# A helical minibinder against a cytoskeleton assembly control protein

The binder covers a largely hydrophobic face of a helix near the target's C-terminus, along with a neighbouring strand and its adjoining loops. The target is a cytoskeleton assembly control protein from *Rhodopirellula europaea*, possibly just one domain of it. The structures and the direction of every change in binding are computational predictions, with no measurement to confirm them.

Target sequence: MTEKKVAKSVDVLDSTKTRTWIDNTGNWGTDGRLVEVRENEIQILKTNGRTCTVPMERLSEADRAYVDSIRAQVSELLFAMASVD

Starting binder, 94 residues: SYVRRLRRVVRRIFKLVMKLLRKLYKENPEAQEEKRRAERKIKRSARKIYRLIRELEKGKISAKEAKRRIISEMVKILTSGSFFREVIKEMRNQ

The predicted pose of the binder on its target:
């Protein structure tokens, strides 16, 4: 494991890093990063450079929680702060 | 007042993202075309967000639909250069 502090700082800034995505059956998976969140589906940019679109209902519970957390954090950033008067 | 504050939040996030992008590529001058591509994507999404806010203000789109579309565009901005965590941190410190 590299011990470069600068490299670790950059990794902390990359909150949507490549992760392993698993579907709700455990039989499908891919490595990639989240690049788009739609109402009922997401888009993943795979490590091979291709994208795939996955319905939210096909995600494992852990991956769905991850997407929901991203959506919630962005919503709070935009709308909770704007609501304060 | 709500719409005005939402515009200001979006503008601050956009400025932070552009600042972080400049920092990222300051140490990588050989990647300037990649920087320009990221800038174009970020600016395109920001323009869409401002348009959605205007449509919301005019009552041409529901608040639910506007929020959904704005969140989608903001995720694109925040994932374009791995800025998500730093932007959250900086916005909370204000």
């Amino acid at each position: 494991m590299t011990e470069k502090k600068v490299a670790k700082s950059v990794d902390v800034l990359d909150s949507t890093k490549t992760r392993t995505w698993i579907d709700n059956t455990g039989n499908w998976g891919t490595d990639g990063r989240l690049v788009e969140v739609r109402e009922n589906e997401i888009q993943i940019l795979k490590t091979n450079g291709r994208t795939c679109t996955v319905p939210m209902e096909r995600l494992s519970e852990a991956d769905r929680a991850y997407v929901d957390s991203i959506r919630a954090q962005v919503s709070e950033l935009l709308f909770a702060m704007a609501s304060v008067d | 007042s709500y719409v005005r504050r939402l515009r200001r939040v979006v503008r601050r996030i956009f400025k932070l993202v552009m600042k972080l992008l400049r920092k990222l590529y300051k140490e990588n001058p050989e990647a300037q075309e990649e920087k320009r591509r990221a800038e174009r994507k970020i600016k395109r999404s920001a323009r869409k967000i401002y348009r959605l806010i205007r449509e919301l203000e005019k009552g041409k789109i529901s608040a639910k639909e506007a929020k959904r579309r704005i969140i989608s565009e903001m995720v694109k901005i925040l994932t374009s250069g791995s800025f998500f965590r730093e932007v959250i941190k900086e916005m909370r410190n204000q």

Binder helices 1, 3 and 4 surround the target helix, from I70 to S83, while helix 3 also reaches the target's strand around V37. Each mutant is built on and compared with the working design, the best so far.

## I to V at position 70, T to L at position 79, F to Y at position 84

The modelled interface is essentially unchanged. Binder V70 still meets target F79, and binder L79 trades contacts with target T16 and R33 for L34 and V35. Binder Y84 gains a hydrogen bond to target Q73 but leaves S15 and V74. Gains and losses may cancel, and the starting design stays.

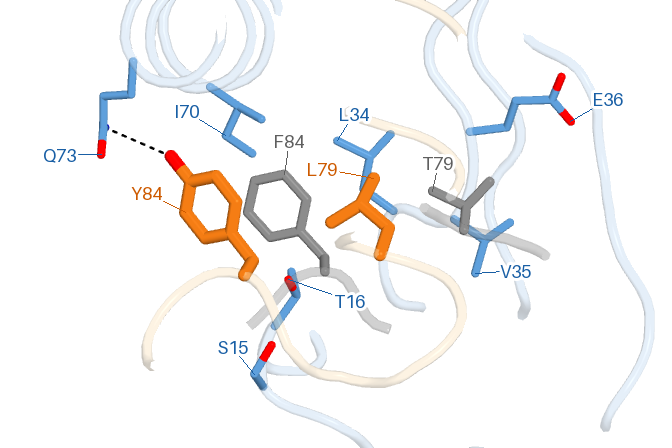
F to Y at position 84 and T to L at position 79 near target Q73, I70, L34 and V35, with old side chains gray, new ones orange and target residues blue. Throughout, dashed lines are the polar contacts of just the one model drawn; a bond that most other predictions lack is treated as absent in the text.

## K to R at position 76, F to N at position 84

Here the modelled interface deteriorates. Binder R76 keeps the salt bridge to target E36. The likelier cost is at binder position 84, where the ring lay against target S15, I70, Q73 and V74, and the small, polar asparagine only grazes S15.

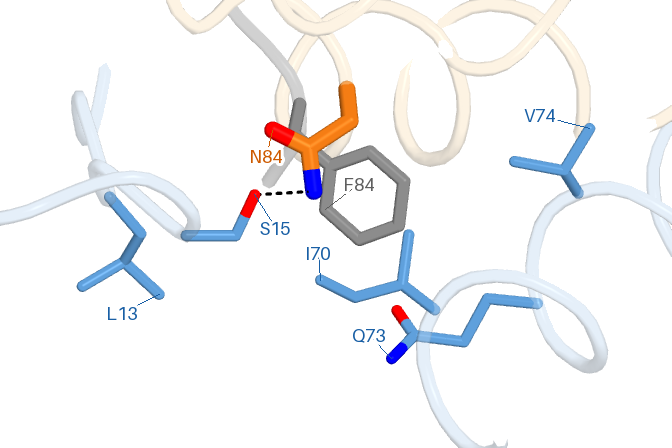
F to N at position 84, with target S15, I70, Q73 and V74.

## L to V at position 6, I to Q at position 71

The modelled interface deteriorates sharply, and the binder cannot be placed reliably. Binder L6 had touched target L78, F79 and A82, and binder I71 target V74, S75 and F79. Shortening one side chain and making the other polar could both disturb this hydrophobic patch.

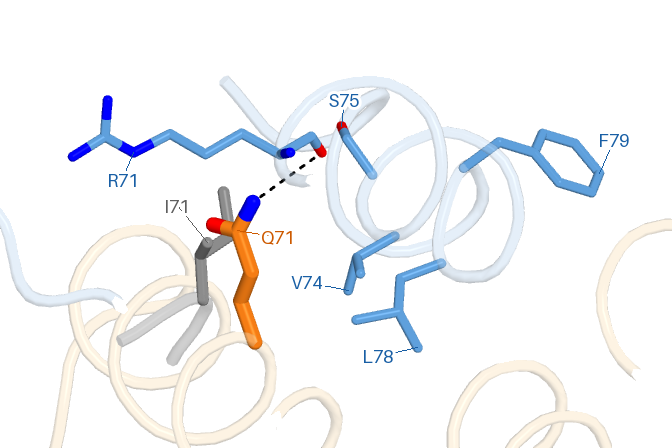
I to Q at position 71, with target V74, S75 and F79.

## I to F at position 70, E to F at position 86

This pair brings a large deterioration, leaving no dependable model of the complex. Binder I70 had rested on target F79, where a rigid ring may be too bulky. Binder E86 had no stable target contact, though an indirect effect remains possible.

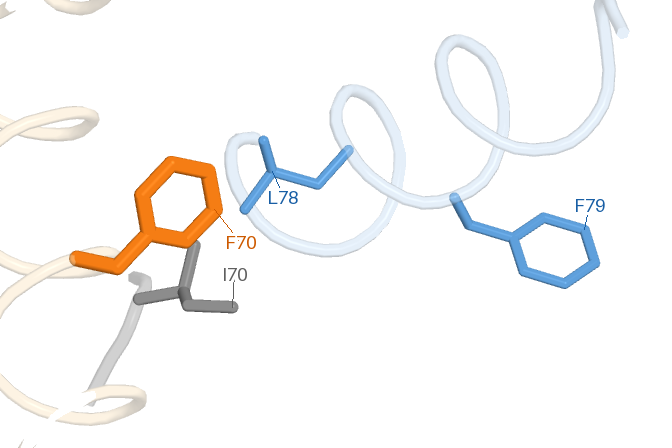
I to F at position 70, with target L78 and F79.

## Y to S at position 2, R to N at position 68

Little changes in the modelled interface, and neither change is kept. Binder position 2 moves from target A82 and S83 to V84, while binder N68 loses the salt bridge to target E39. Both original interactions appear dispensable here.

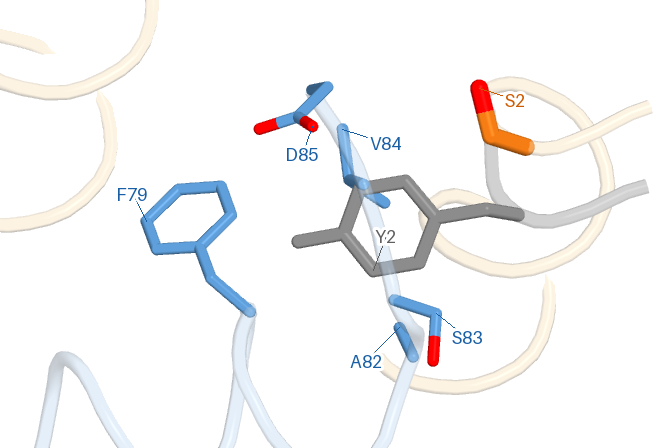
Y to S at position 2, with target A82, S83 and V84.

## R to L at position 5, E to M at position 86

The modelled interface deteriorates badly, with no trustworthy binding position. Binder R5 had donated hydrogen bonds to the backbone of target A82 and S83, at the helix end, which a leucine side chain cannot do. That is a plausible cause, although binder position 86 changes too.

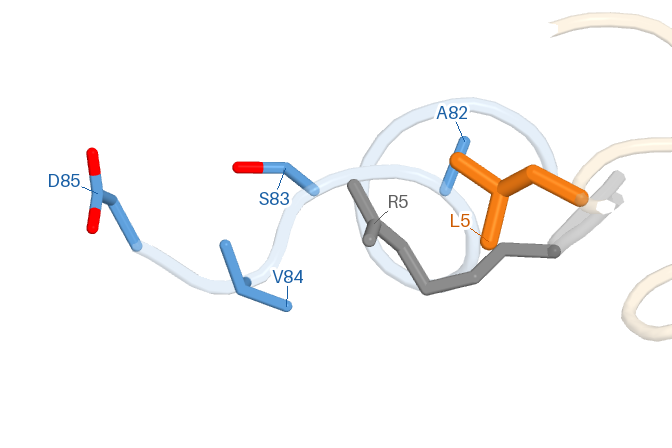
R to L at position 5, with target A82, S83, V84 and D85.

## R to W at position 5, K to A at position 76, R to Y at position 92

A severe deterioration follows, and the binder's placement becomes uncertain. Three positive charges go at once: binder R5 at the target helix end, K76 paired with target E36, and R92 skimming target E76 and M81. Their effects cannot be separated.

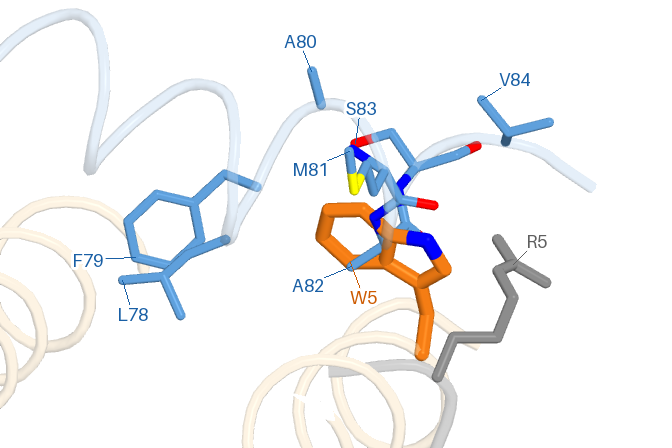
R to W at position 5, superimposed on the working design's pose, with target M81, A82 and S83.

## Y to F at position 2, I to F at position 70, M to K at position 74

The modelled interface deteriorates greatly and no reliable arrangement emerges. Binder position 2 loses only a hydroxyl, but position 70 again puts a ring beside target F79. Binder M74 had lain against target V74 and L78, where burying a lysine's charge would probably be costly.

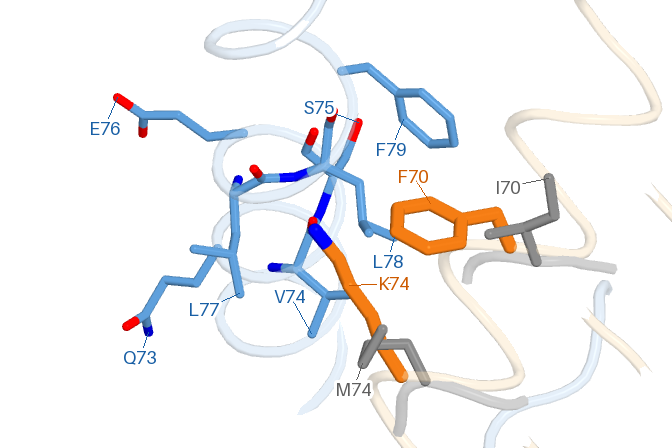
M to K at position 74 and I to F at position 70, superimposed on the working design's pose, with target V74, L78 and F79.

## V to I at position 9, S to E at position 72

With these changes the modelled interface improves. Binder I9 keeps target L78 and M81 and, with its extra carbon, reaches A82. Binder E72 exchanges serine's hydrogen bond to the target V37 backbone for one to the E39 backbone, and lies against R38. Either longer side chain could help, and both enter the working design.

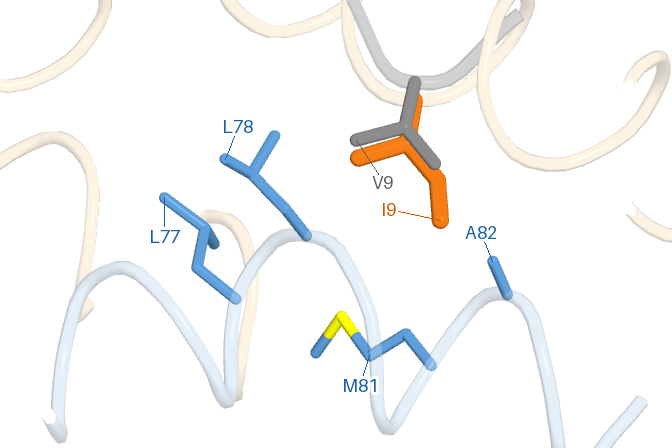
V to I at position 9, with target L78, M81 and A82.

## I to V at position 13, K to L at position 67, E to D at position 72

The modelled interface deteriorates markedly. Binder V13 no longer holds target L77, and binder L67 lets go of target F79. Binder D72 leaves target R38 and E39 for V37 and a salt bridge to R71. The whole binder shifts, pulling its L6 off target L78 and F79, and the new contacts apparently fail to compensate.

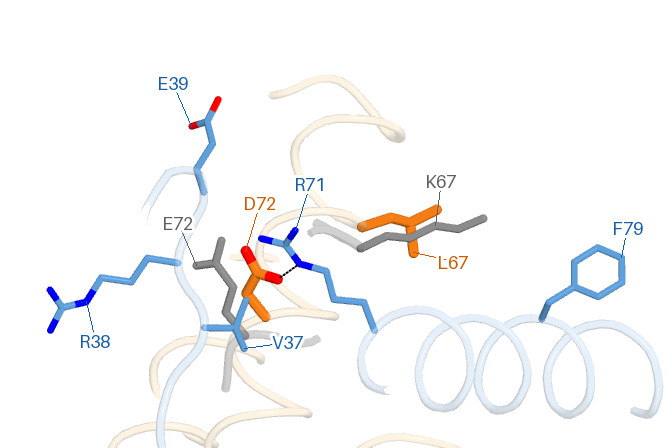
E to D at position 72 and K to L at position 67, with target V37, R38, E39, R71 and F79.

## R to K at position 5, R to S at position 92

The modelled interface holds about level, so the working design stands. Binder K5 loses the hydrogen bond to the target A82 backbone and only brushes M81. Binder S92 gives up the salt bridge that arginine makes with target E76 in the working design. Neither bond seems essential.

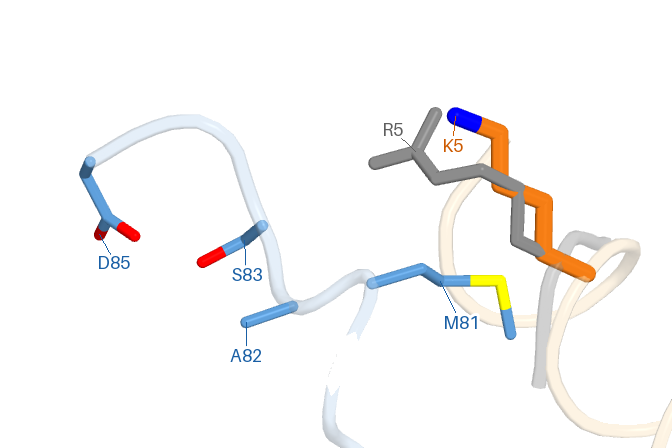
R to K at position 5, with target M81 and A82.

## R to K at position 5, I to L at position 70

There is no appreciable change in the modelled interface, and nothing is carried forward. Binder K5 touches target A82 without arginine's hydrogen bond, so positive charge may matter more here than that bond. Binder L70 keeps target F79, suggesting that this position accepts various aliphatic side chains.

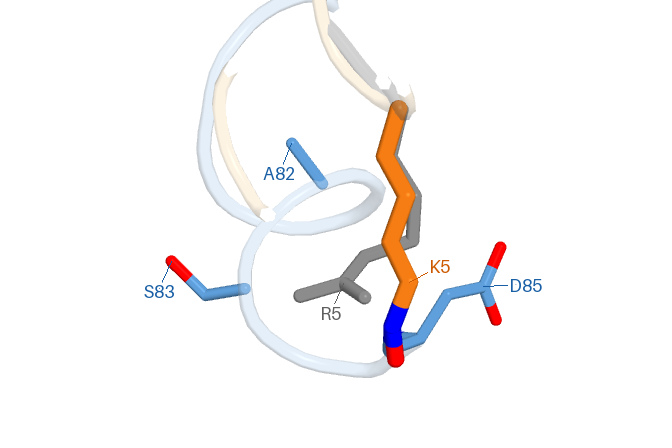
R to K at position 5, with target A82, S83 and D85.

## I to K at position 9, R to E at position 68, G to F at position 81

This mutant's modelled interface deteriorates steeply. Binder K9 hydrogen-bonds to the target L77 backbone and keeps L78, but abandons M81 and A82. Binder E68 loses target E39, which it may now repel. In the working design, the backbone of binder G81 bonds to target L13 and S15; phenylalanine loses both, perhaps because the loop needs glycine's flexibility.

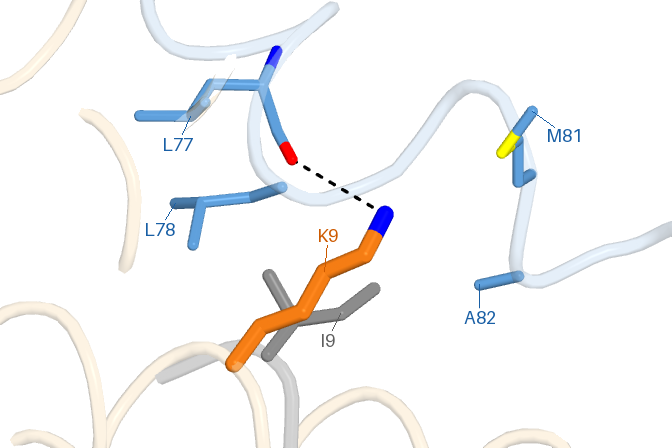
I to K at position 9, with target L77, L78, M81 and A82.

## Y to M at position 2, L to M at position 24, L to W at position 78

Overall, the modelled interface deteriorates substantially. Binder M2 leaves target A82 and S83, and binder M24 keeps target L13 but loses V12. Binder W78 reaches target I70, Q73 and V74, where leucine made only glancing contact. However, binder F84 loses target I70 and Q73, suggesting that the tryptophan crowds it out.

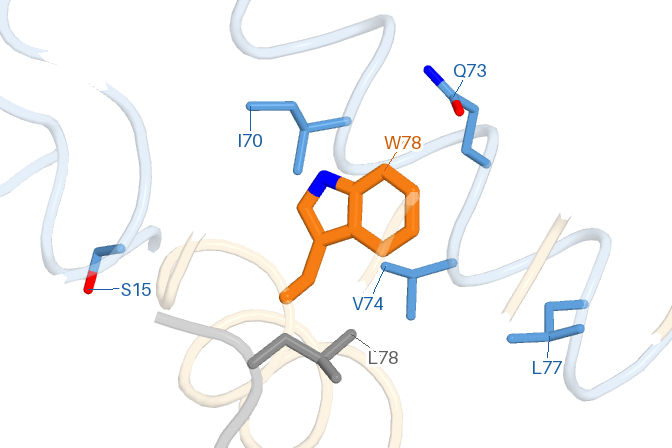
L to W at position 78, with target I70, Q73 and V74.

## Y to F at position 2, S to N at position 82

The modelled interface improves, and this mutant becomes the working design. Binder F2 keeps target A82 but loses S83. Binder N82 drops serine's backbone hydrogen bond to target V12 and only skims V12 and S15. These contacts do not explain the gain.

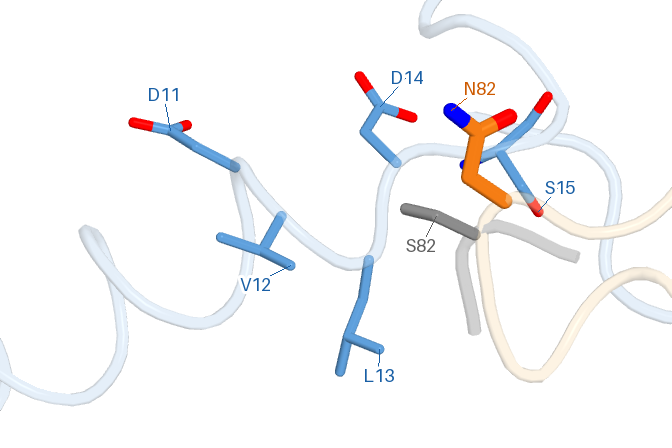
S to N at position 82, with target V12 and S15.

## L to A at position 6, I to R at position 13

The deterioration is large, with no credible docking arrangement. Alanine removes most of the binder side chain that covered target L78 and F79, while arginine brings a charge to where binder I13 met target L77. Both probably undermine helix 1's hydrophobic grip.

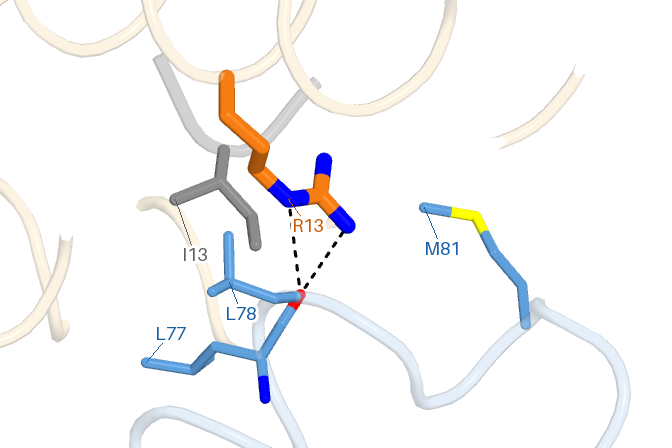
I to R at position 13, with target L77, L78 and M81.

## I to T at position 71, N to E at position 82, R to D at position 85

Together, these improve the modelled interface. Binder T71 loses target F79 but keeps V74 and S75, and binder E82 settles against target D14 and K17. Where arginine had no lasting contact, binder D85 hydrogen-bonds to the side chain and backbone of target S15, and through its own backbone to D14. This network may outweigh the repulsion from target D14, though no change is tested alone. All three are kept.

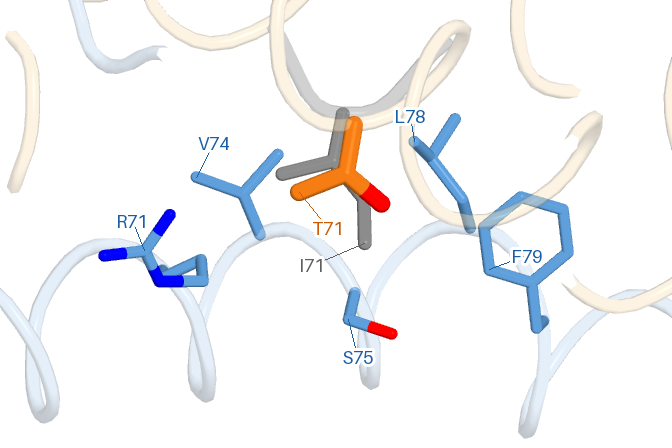
I to T at position 71, with target V74, S75 and F79.

## D to I at position 85, I to L at position 88

The modelled interface deteriorates heavily. Binder L88 still touches target L77, but binder I85 loses all its hydrogen bonds to target D14 and S15 and meets only D11. Binder F84 also loses its backbone bond to target D14, so detachment from this loop is the likely cause.

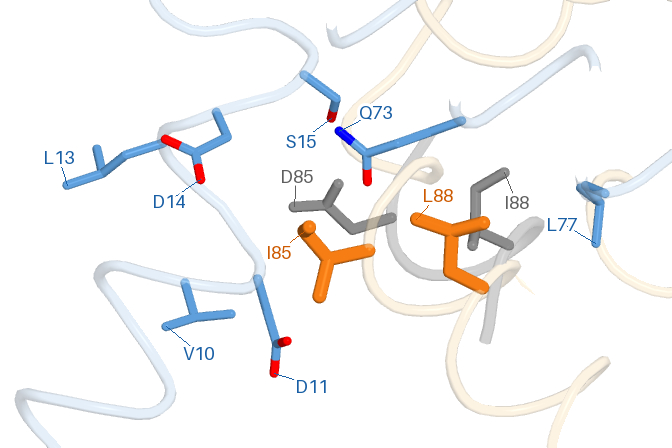
D to I at position 85 and I to L at position 88, with target D11, D14, S15 and L77.

## The resulting design and what this target wants

The best design carries F2, I9, T71, E72, E82 and D85. Its modelled interface is greatly improved over the start and is predicted with confidence.

Final binder: SFVRRLRRIVRRIFKLVMKLLRKLYKENPEAQEEKRRAERKIKRSARKIYRLIRELEKGKISAKEAKRRITEEMVKILTSGEFFDEVIKEMRNQ

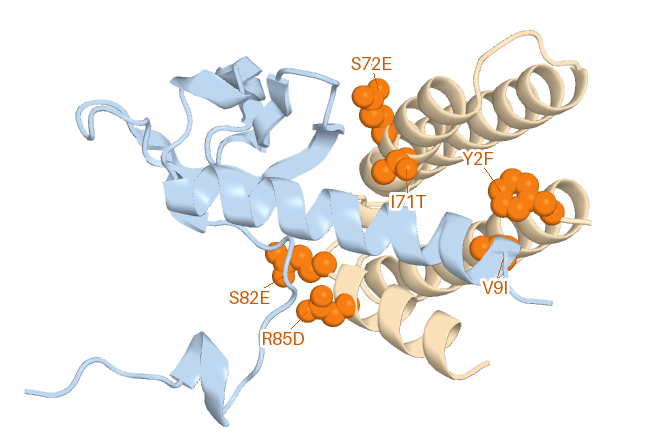
The final complex, with the target pale blue, the binder pale orange and side chains that differ from the start as orange spheres.

The predictions favor hydrophobic coverage of target V74, L77, L78, F79, M81 and A82. On the binder, that means L6, I9 and I13 in helix 1, a modest aliphatic residue at 70, M74, an aromatic ring at 84, and I88 and M91 against target L77.

Around this core they favor polar partners: binder R or K at 5 by the helix end, E72 reaching the target E39 backbone, a positive residue at 76 for target E36, and D85 bonding to target S15. Binder positions 2, 68 and 92 look more forgiving, and position 71 accepts threonine.

Most changes come in groups, so the warnings are inferences. The predictions disfavor shortening binder L6 or I13, placing charges at binder positions 9, 13 or 74, adding bulky rings at 70, 78 or 81, and making position 85 hydrophobic.